# Mutating a minibinder against a bacterial cyclic nucleotide-binding domain-containing protein

Target, a bacterial cyclic nucleotide-binding domain-containing protein: MTMNDRSPKMLDDALINTLGKVPLFAGLSRLQLIWLLSATSRVTVGANQLYFDEGESADSLYVFIGGEAVVEKRSNDGWQLLSTLKPGQTFGEMAIVDQLPRSARVRAVTNCLALNLKASRLESSPEVAAVIYRNIAAMQTMRLRAANEALSSRPR

Starting minibinder: MRYEYASDDEIASLRSKDSPYDADAVELIVDDNGRVVAAWLYNEETGEFTFLSEPEAREFERRLRQ

Folding the sequences together gives this model.
Amino acid sequence: MTMNDRSPKMLDDALINTLGKVPLFAGLSRLQLIWLLSATSRVTVGANQLYFDEGESADSLYVFIGGEAVVEKRSNDGWQLLSTLKPGQTFGEMAIVDQLPRSARVRAVTNCLALNLKASRLESSPEVAAVIYRNIAAMQTMRLRAANEALSSRPR
Amino acid sequence: MRYEYASDDEIASLRSKDSPYDADAVELIVDDNGRVVAAWLYNEETGEFTFLSEPEAREFERRLRQ
């Protein structure tokens, strides 16, 4: 493969454009998105294997790229499905902020690919980190307000 | 695991065939045994990614490299 083949550059450009549409990364410039892509690593997980388990120590977030994966939480009778991941969604981002153990597991149903961003790698760029931390905080604030409103409107 | 990219010649050959896949750029995900376990395809005109896992990724590789 040579530098004249288009796939590597075209895919990098497409990934940068895709990252620019991820809500968690809103407000990053194109140069910052280029840096962000370079700061990630690709993580492939095989069918019925885990990206991480509930209760694991957490040091990174992921951007889901493809395959079929599910978010599950342990229940009395097994595992409760919380959601199915779609390409472009982030998961595991709470660990960047609160450093608490994983609150759920993420299990591949088919072979899956995701981008992984270590908190330590992110923090090596304070400008990028500040934008991402603000976006995470904004999302969590919105979720908290929605949950409080749902509780106050619960039927008796 | 490692990543391989389709060459421009491979993509041109794929486009000259009646293929259900329409791609301008292709990345193959290859396990340690040299087996393609996934592929992703990018269409520049639509801006869309298509992700293929096994067995579809292996069928796609066969078409790409013939």

All structures and outcomes below were computed predictions, not measurements.

## The sheet facing target Arg42 and Asn111

When Glu27Gln went into the binder, predicted affinity fell sharply. On strand 2, Glu27 had formed a salt bridge with target Arg42, and the mutant could not be placed reliably on the target. Glutamine has nearly the same shape, so the missing charge was the likely cause. The starting design remained the baseline.

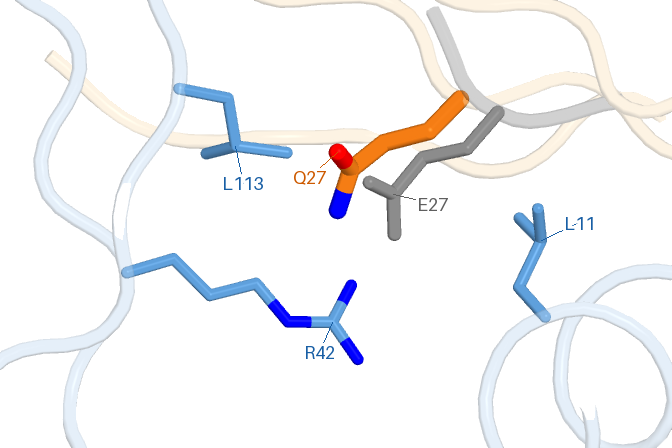
Glu27Gln near target Leu11, Arg42 and Leu113, with the old side chain gray, the new one orange and target residues blue. Here and below, any dashes link polar atoms that lie close in one sampled model; a bond that most other predictions lack is treated as absent in the text.

Ala38Ile/Phe49Leu counted as an upgrade to predicted binding and became the baseline. On strand 3, Ala38 had lacked a steady contact, whereas isoleucine reached target Asn111 and Cys112. Binder Val37 and Ser53 also gained hydrogen bonds to Asn111. On strand 4, Phe49 had rested against target Ala14 and Leu15, but leucine only grazed Ala14 and Thr18, and binder Tyr5 lost target Met1. The gains around Asn111 may have outweighed these losses, though neither mutation was tested alone.

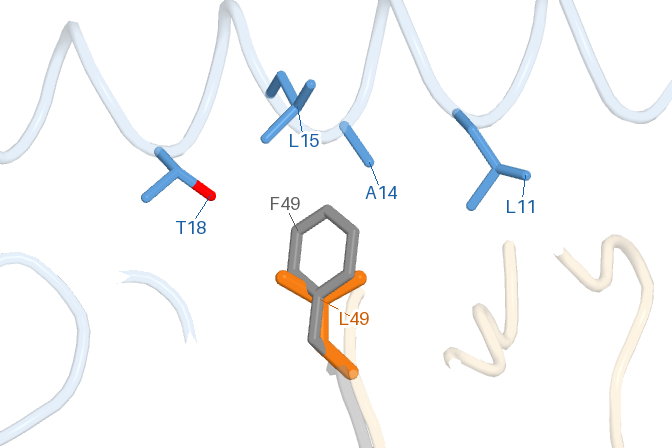
Phe49Leu beside target Leu11, Ala14, Leu15 and Thr18.

Due to Ser53Pro, the modelled interaction was severely undermined. Ser53, on strand 4, had hydrogen-bonded to the backbone of target Asn111, and no dependable complex emerged with proline. Proline lacks both a hydroxyl and a backbone NH, and its ring may also have distorted the strand. Serine stayed.

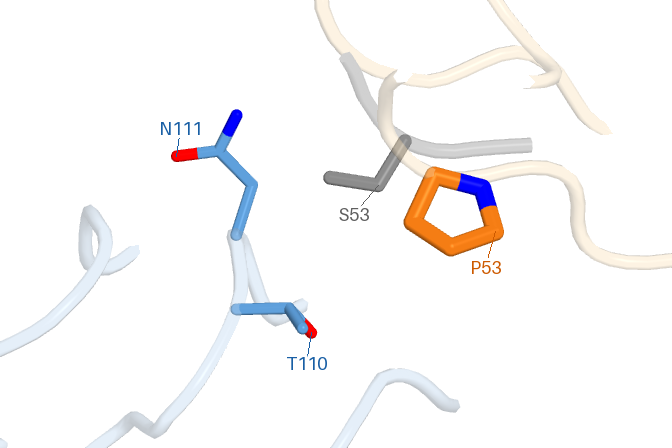
Ser53Pro beside target Thr110 and Asn111.

With Ile29Val/Leu49Phe in the binder, predicted affinity rose, and both mutations were carried forward. Shortening residue 29, on strand 2, switched its partner from target Leu113 to Thr44, while the restored Phe49 settled against target Ala14. Binder Tyr3 gained a hydrogen bond to target Thr44, and binder Glu27 added packing against target Arg42. The sheet seemed to sit more snugly, but this mutant could not separate the two contributions.

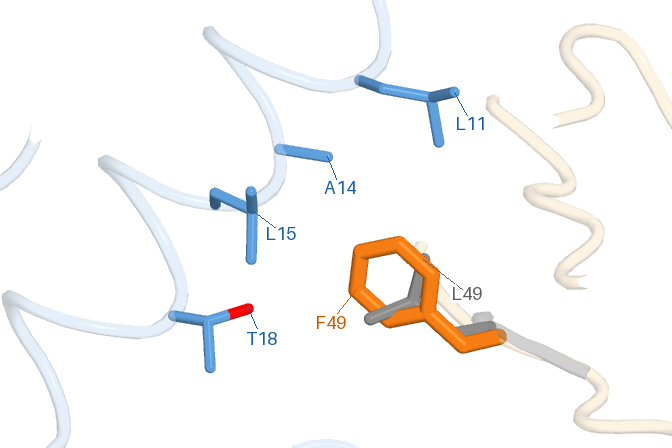
Leu49Phe with target Leu11, Ala14, Leu15 and Thr18.

## The edges of the interface

Tyr3Trp/Asp24Tyr amounted to a large downgrade in predicted binding and was dropped. Tyr3, on strand 1, had lain against target Arg42 and hydrogen-bonded to Thr44, while Asp24, on strand 2, had met target Met10. The mutant's position on the target was uncertain. Either larger ring could have crowded its site.

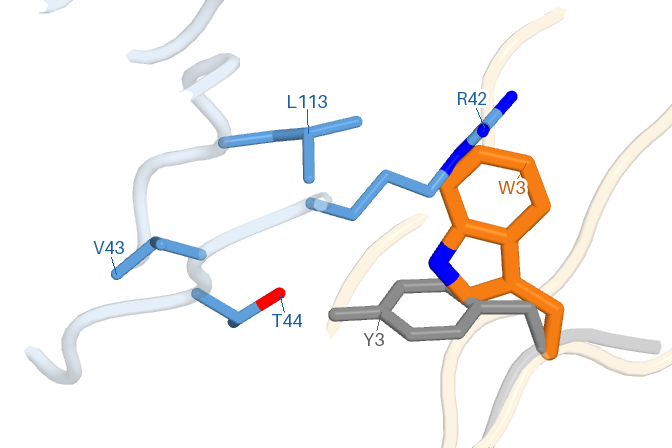
Tyr3Trp laid onto the earlier design's pose, with target Arg42, Val43, Thr44 and Leu113.

Glu54Asp left the modelled interaction essentially undisturbed. This loop residue only brushed target Asn111 at either length, which probably explained why a shorter acid was tolerated. Binder Asp8 lost its packing against target Arg6 at no evident cost. The baseline kept glutamate.

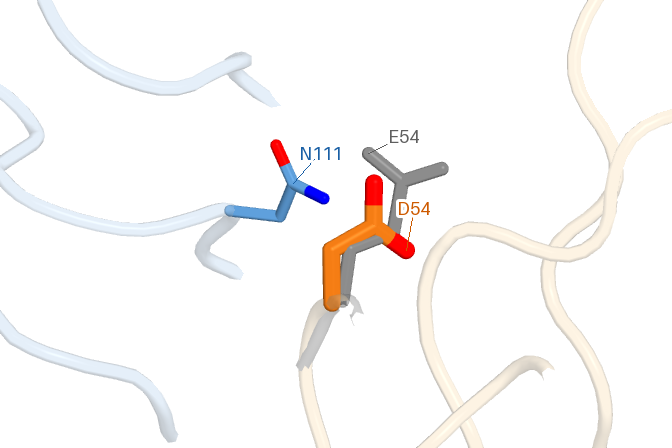
Glu54Asp next to target Asn111.

When Tyr3Trp/Ser53Gly was introduced, predicted affinity fell. Tryptophan still lay against target Arg42 but lost tyrosine's hydrogen bond to Thr44. Glycine gave up serine's bond to target Asn111, and the bond from binder Val37 to that residue went too. Lost polar contacts at either site could have been responsible, and neither mutation was kept.

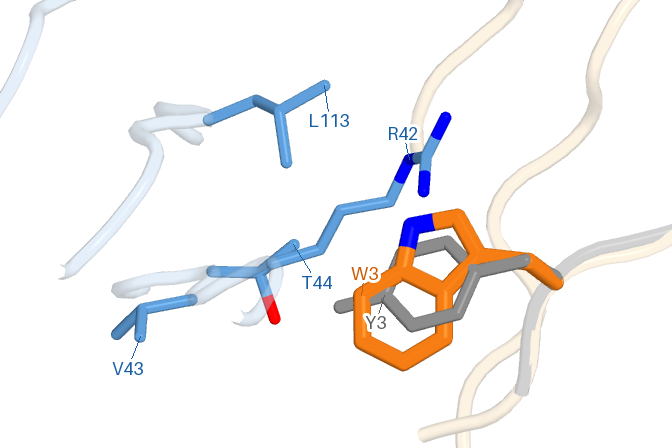
Tyr3Trp among target Arg42, Val43, Thr44 and Leu113.

Gly47Asp was a neutral mutation for predicted binding and was not adopted. The strand 4 glycine had no steady partner, and aspartate made only glancing contact with target Lys21. The charges were complementary, but a loose pairing at the rim probably offered little over contact with water.

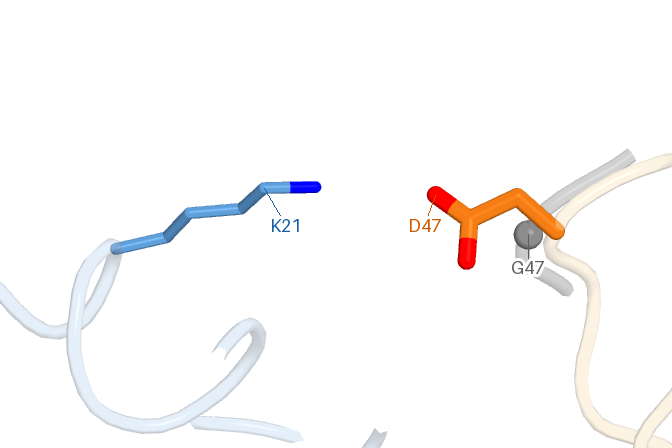
Gly47Asp next to target Lys21.

## The central strands and their surroundings

Due to Trp40Leu, the modelled interaction was reinforced, and this mutant became the baseline. On strand 3, Trp40 had touched target Leu11, Leu15 and Ile65. Leucine kept only Ile65, while binder Phe49 gained contact with target Leu15. The smaller hydrophobic side chain may have let its neighbours fit better, even though it touched less of the target itself.

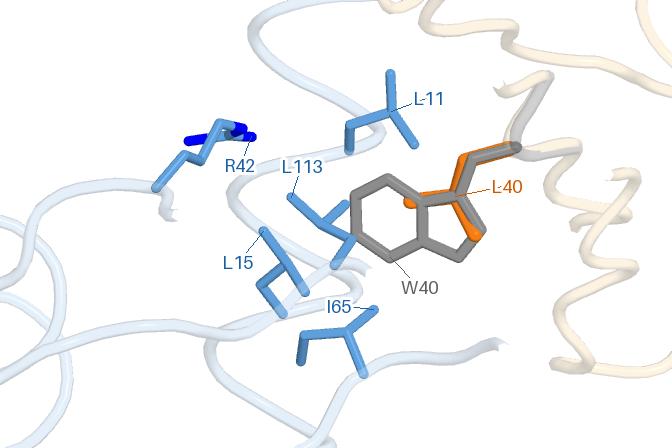
Trp40Leu among target Leu11, Leu15, Arg42, Ile65 and Leu113.

Once Ala25Arg/Phe49Lys was in the binder, predicted affinity dropped steeply. Ala25, on strand 2, had nestled against target Ser7, Met10 and Leu11, and Phe49 against target Ala14 and Leu15. No convincing bound arrangement remained, plausibly because long, positive side chains suited this largely nonpolar helix face poorly. The pair was discarded.

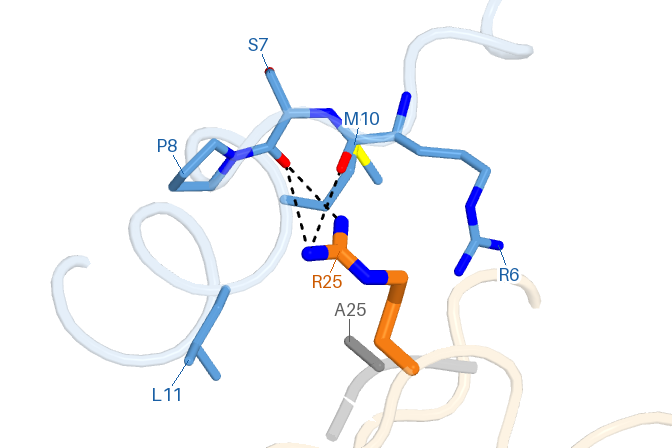
Ala25Arg facing target Arg6, Ser7, Pro8, Met10 and Leu11.

Ala25Ile/Ile38Asn proved a major downgrade to predicted binding and was also set aside. The complex could not be modelled with confidence. A branched residue may have overfilled alanine's space beside target Ser7, Met10 and Leu11, or polar asparagine may have failed to replace isoleucine's packing against target Asn111 and Cys112.

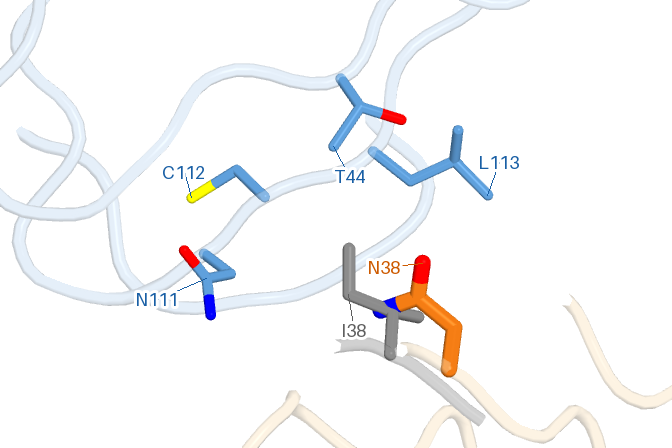
Ile38Asn laid onto the earlier design's pose, with target Thr44, Asn111, Cys112 and Leu113.

With Glu54Asp, retried on the Leu40 baseline, the computed interaction was about the same. Both acids again just skimmed target Asn111, suggesting that side-chain length mattered little here. Glutamate stayed.

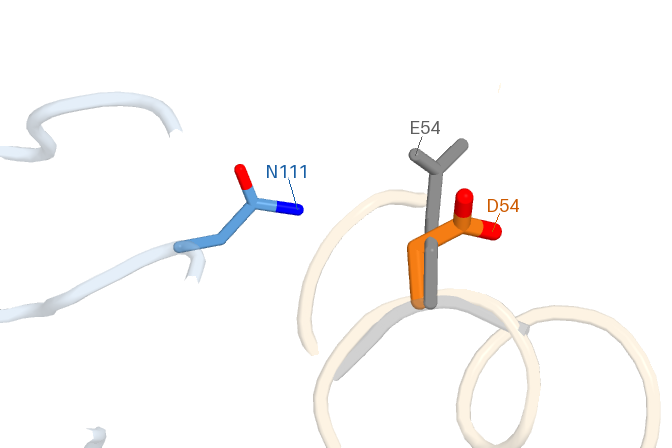
Glu54Asp beside target Asn111.

When Val26Ser/Ile38Leu went in, predicted affinity fell far below the baseline. Val26, on strand 2, had made a backbone hydrogen bond to target Ser7, and Ile38 had fitted against target Asn111 and Cys112. The mutant had no reliable placement and was dropped. Serine could in principle make the same backbone bond, but it may have weakened the strand, or leucine's different branching may have spoiled the fit.

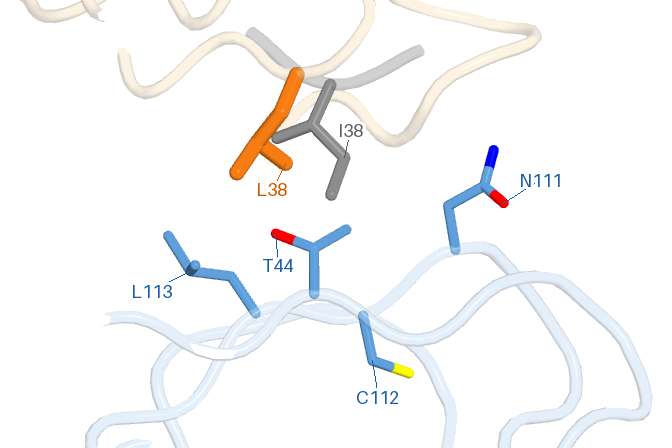
Ile38Leu laid onto the earlier design's pose, near target Thr44, Asn111, Cys112 and Leu113.

## The target's N-terminal segment and the strand around Thr44

Tyr5Arg/Glu54Gln was a large downgrade to predicted binding and was rejected. Tyr5, on strand 1, had covered target Met1, Ser7, Pro8 and Leu11, whereas Glu54 had scarcely reached target Asn111. The mutant's binding mode was unresolved. Trading the ring for a charge seemed the likelier cause, although removing the acid at position 54 was never tested alone.

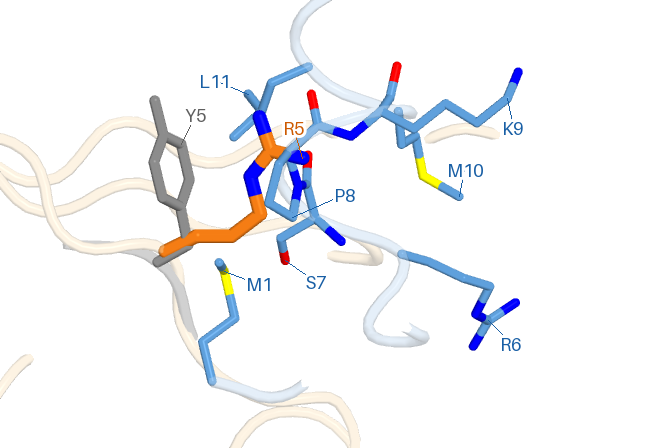
Tyr5Arg laid onto the earlier design's pose, with target residues including Met1, Ser7, Pro8 and Leu11.

Due to Val29Ile, the modelled interaction was badly undermined. Residue 29 shifted from target Thr44 back to Leu113. Binder Tyr3 and Val37 lost their hydrogen bonds to target Thr44 and Asn111, respectively, and binder Leu40 lost target Ile65. This reversion isolated the value of valine in this baseline, where one extra carbon apparently disturbed the seating of several strands. Valine stayed.

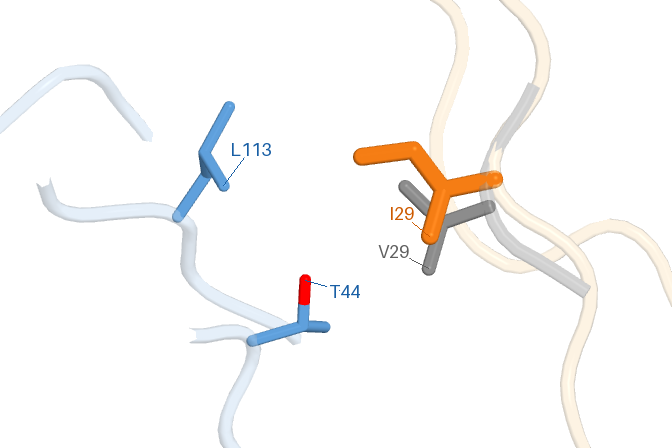
Val29Ile with target Thr44 and Leu113.

Putting Asp8Ser into the binder lowered predicted affinity. Asp8, in helix 1, had leaned against target Asp5, made a backbone hydrogen bond to it and bonded to the backbone of target Arg6. Serine only grazed both, and binder Val37 lost its bond to target Asn111. Aspartate's contacts seemed to outweigh any repulsion from the nearby like charge, and it was retained.

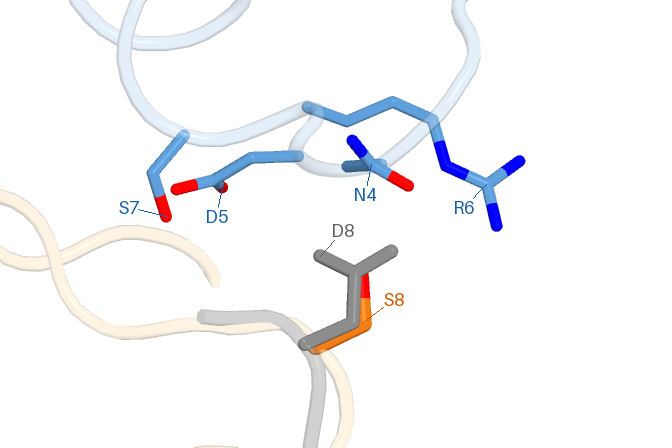
Asp8Ser beside target Asn4, Asp5, Arg6 and Ser7.

Met1Thr/Glu27Trp counted as a severe downgrade to predicted binding and was not kept. The binder's Met1 had touched target Thr44, and Glu27 had both packed and formed a salt bridge with target Arg42. No trustworthy complex was obtained. As with Glu27Gln, the lost charge was a plausible cause, but tryptophan's bulk or the change at position 1 could have contributed.

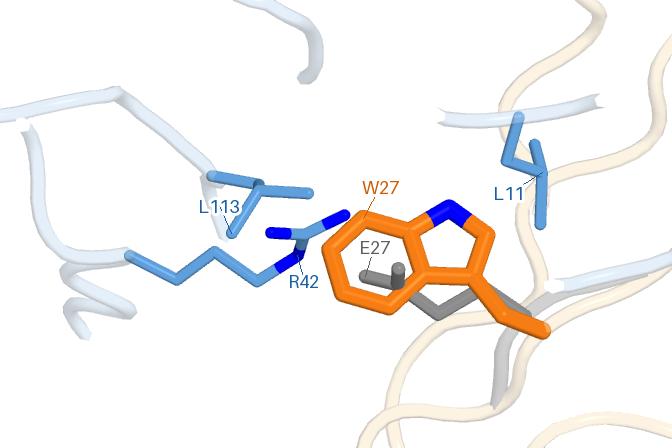
Glu27Trp laid onto the earlier design's pose, with target Leu11, Arg42 and Leu113.

Owing to Tyr5Ile/Asp24Leu, the computed interaction was greatly weakened, and the baseline stood. The mutant found no well-defined place on the target. Isoleucine may not have spanned target Met1, Ser7, Pro8 and Leu11 as tyrosine had. Leucine beside target Met10 was chemically reasonable, but its own effect could not be separated.

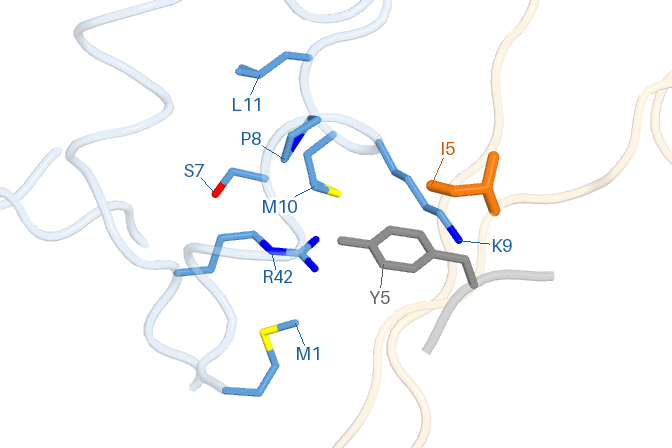
Tyr5Ile with target residues including Met1, Ser7, Pro8 and Leu11.

When Tyr42Leu was introduced, predicted affinity fell sharply. On strand 3, Tyr42 had lain across target Met10 and Ala14. Leucine met Met10 and Leu11 instead, and binder Val37 lost its hydrogen bond to target Asn111. The ring's reach along the helix appeared to matter beyond simple hydrophobicity, and tyrosine stayed.

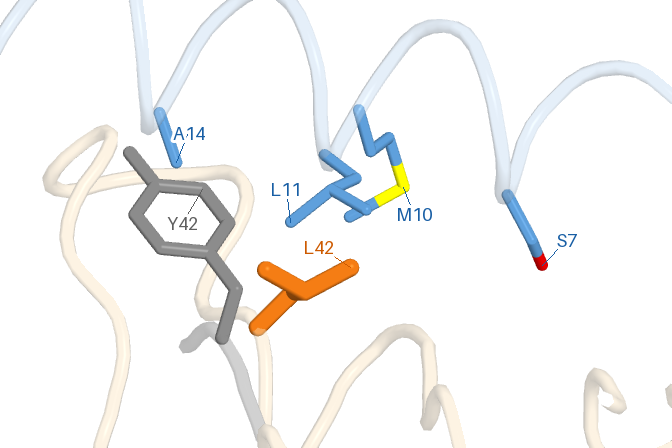
Tyr42Leu facing target Ser7, Met10, Leu11 and Ala14.

## The whole interface

The best design carried Ile29Val/Ala38Ile/Trp40Leu. Its predicted binding was far better than that of the starting design, and its interface was modelled with confidence.

Final sequence: MRYEYASDDEIASLRSKDSPYDADAVELVVDDNGRVVIALLYNEETGEFTFLSEPEAREFERRLRQ

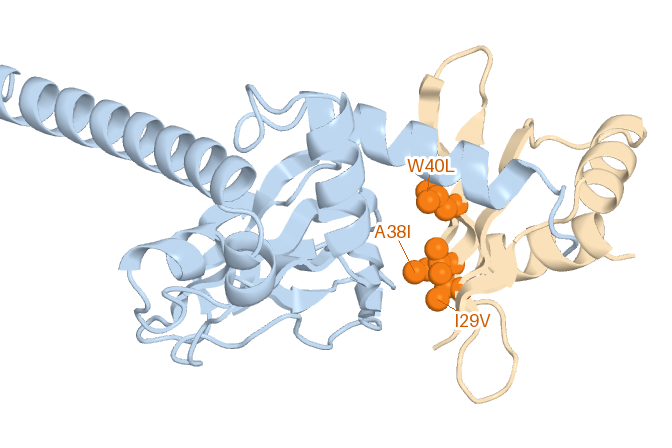
The final complex, with the target pale blue, the binder pale orange and side chains that differ from the start as orange spheres.

Along the target's N-terminal segment and helix, the predictions favored binder Asp8 over serine and aromatic Tyr42 over leucine. Paired mutations suggested, less firmly, keeping rings at binder positions 5 and 49 and a small residue at 25.

Across the target's strands and adjoining loop, they favored an acid at binder position 27 to meet target Arg42, compact valine at 29, and leucine rather than tryptophan at 40. Binder Ile38, Ser53 and the Val37 backbone held target Asn111, and binder Tyr3 bonded to target Thr44, although positions 3 and 38 were changed only in pairs. Binder positions 47 and 54 tolerated aspartate without gain.

The predictions argued against neutralizing binder position 27, enlarging 29 or placing proline at 53, and probably against positive side chains facing the target's helix. Overall, they favored closely fitting nonpolar side chains over sheer bulk, with the salt bridge and surrounding hydrogen bonds left intact.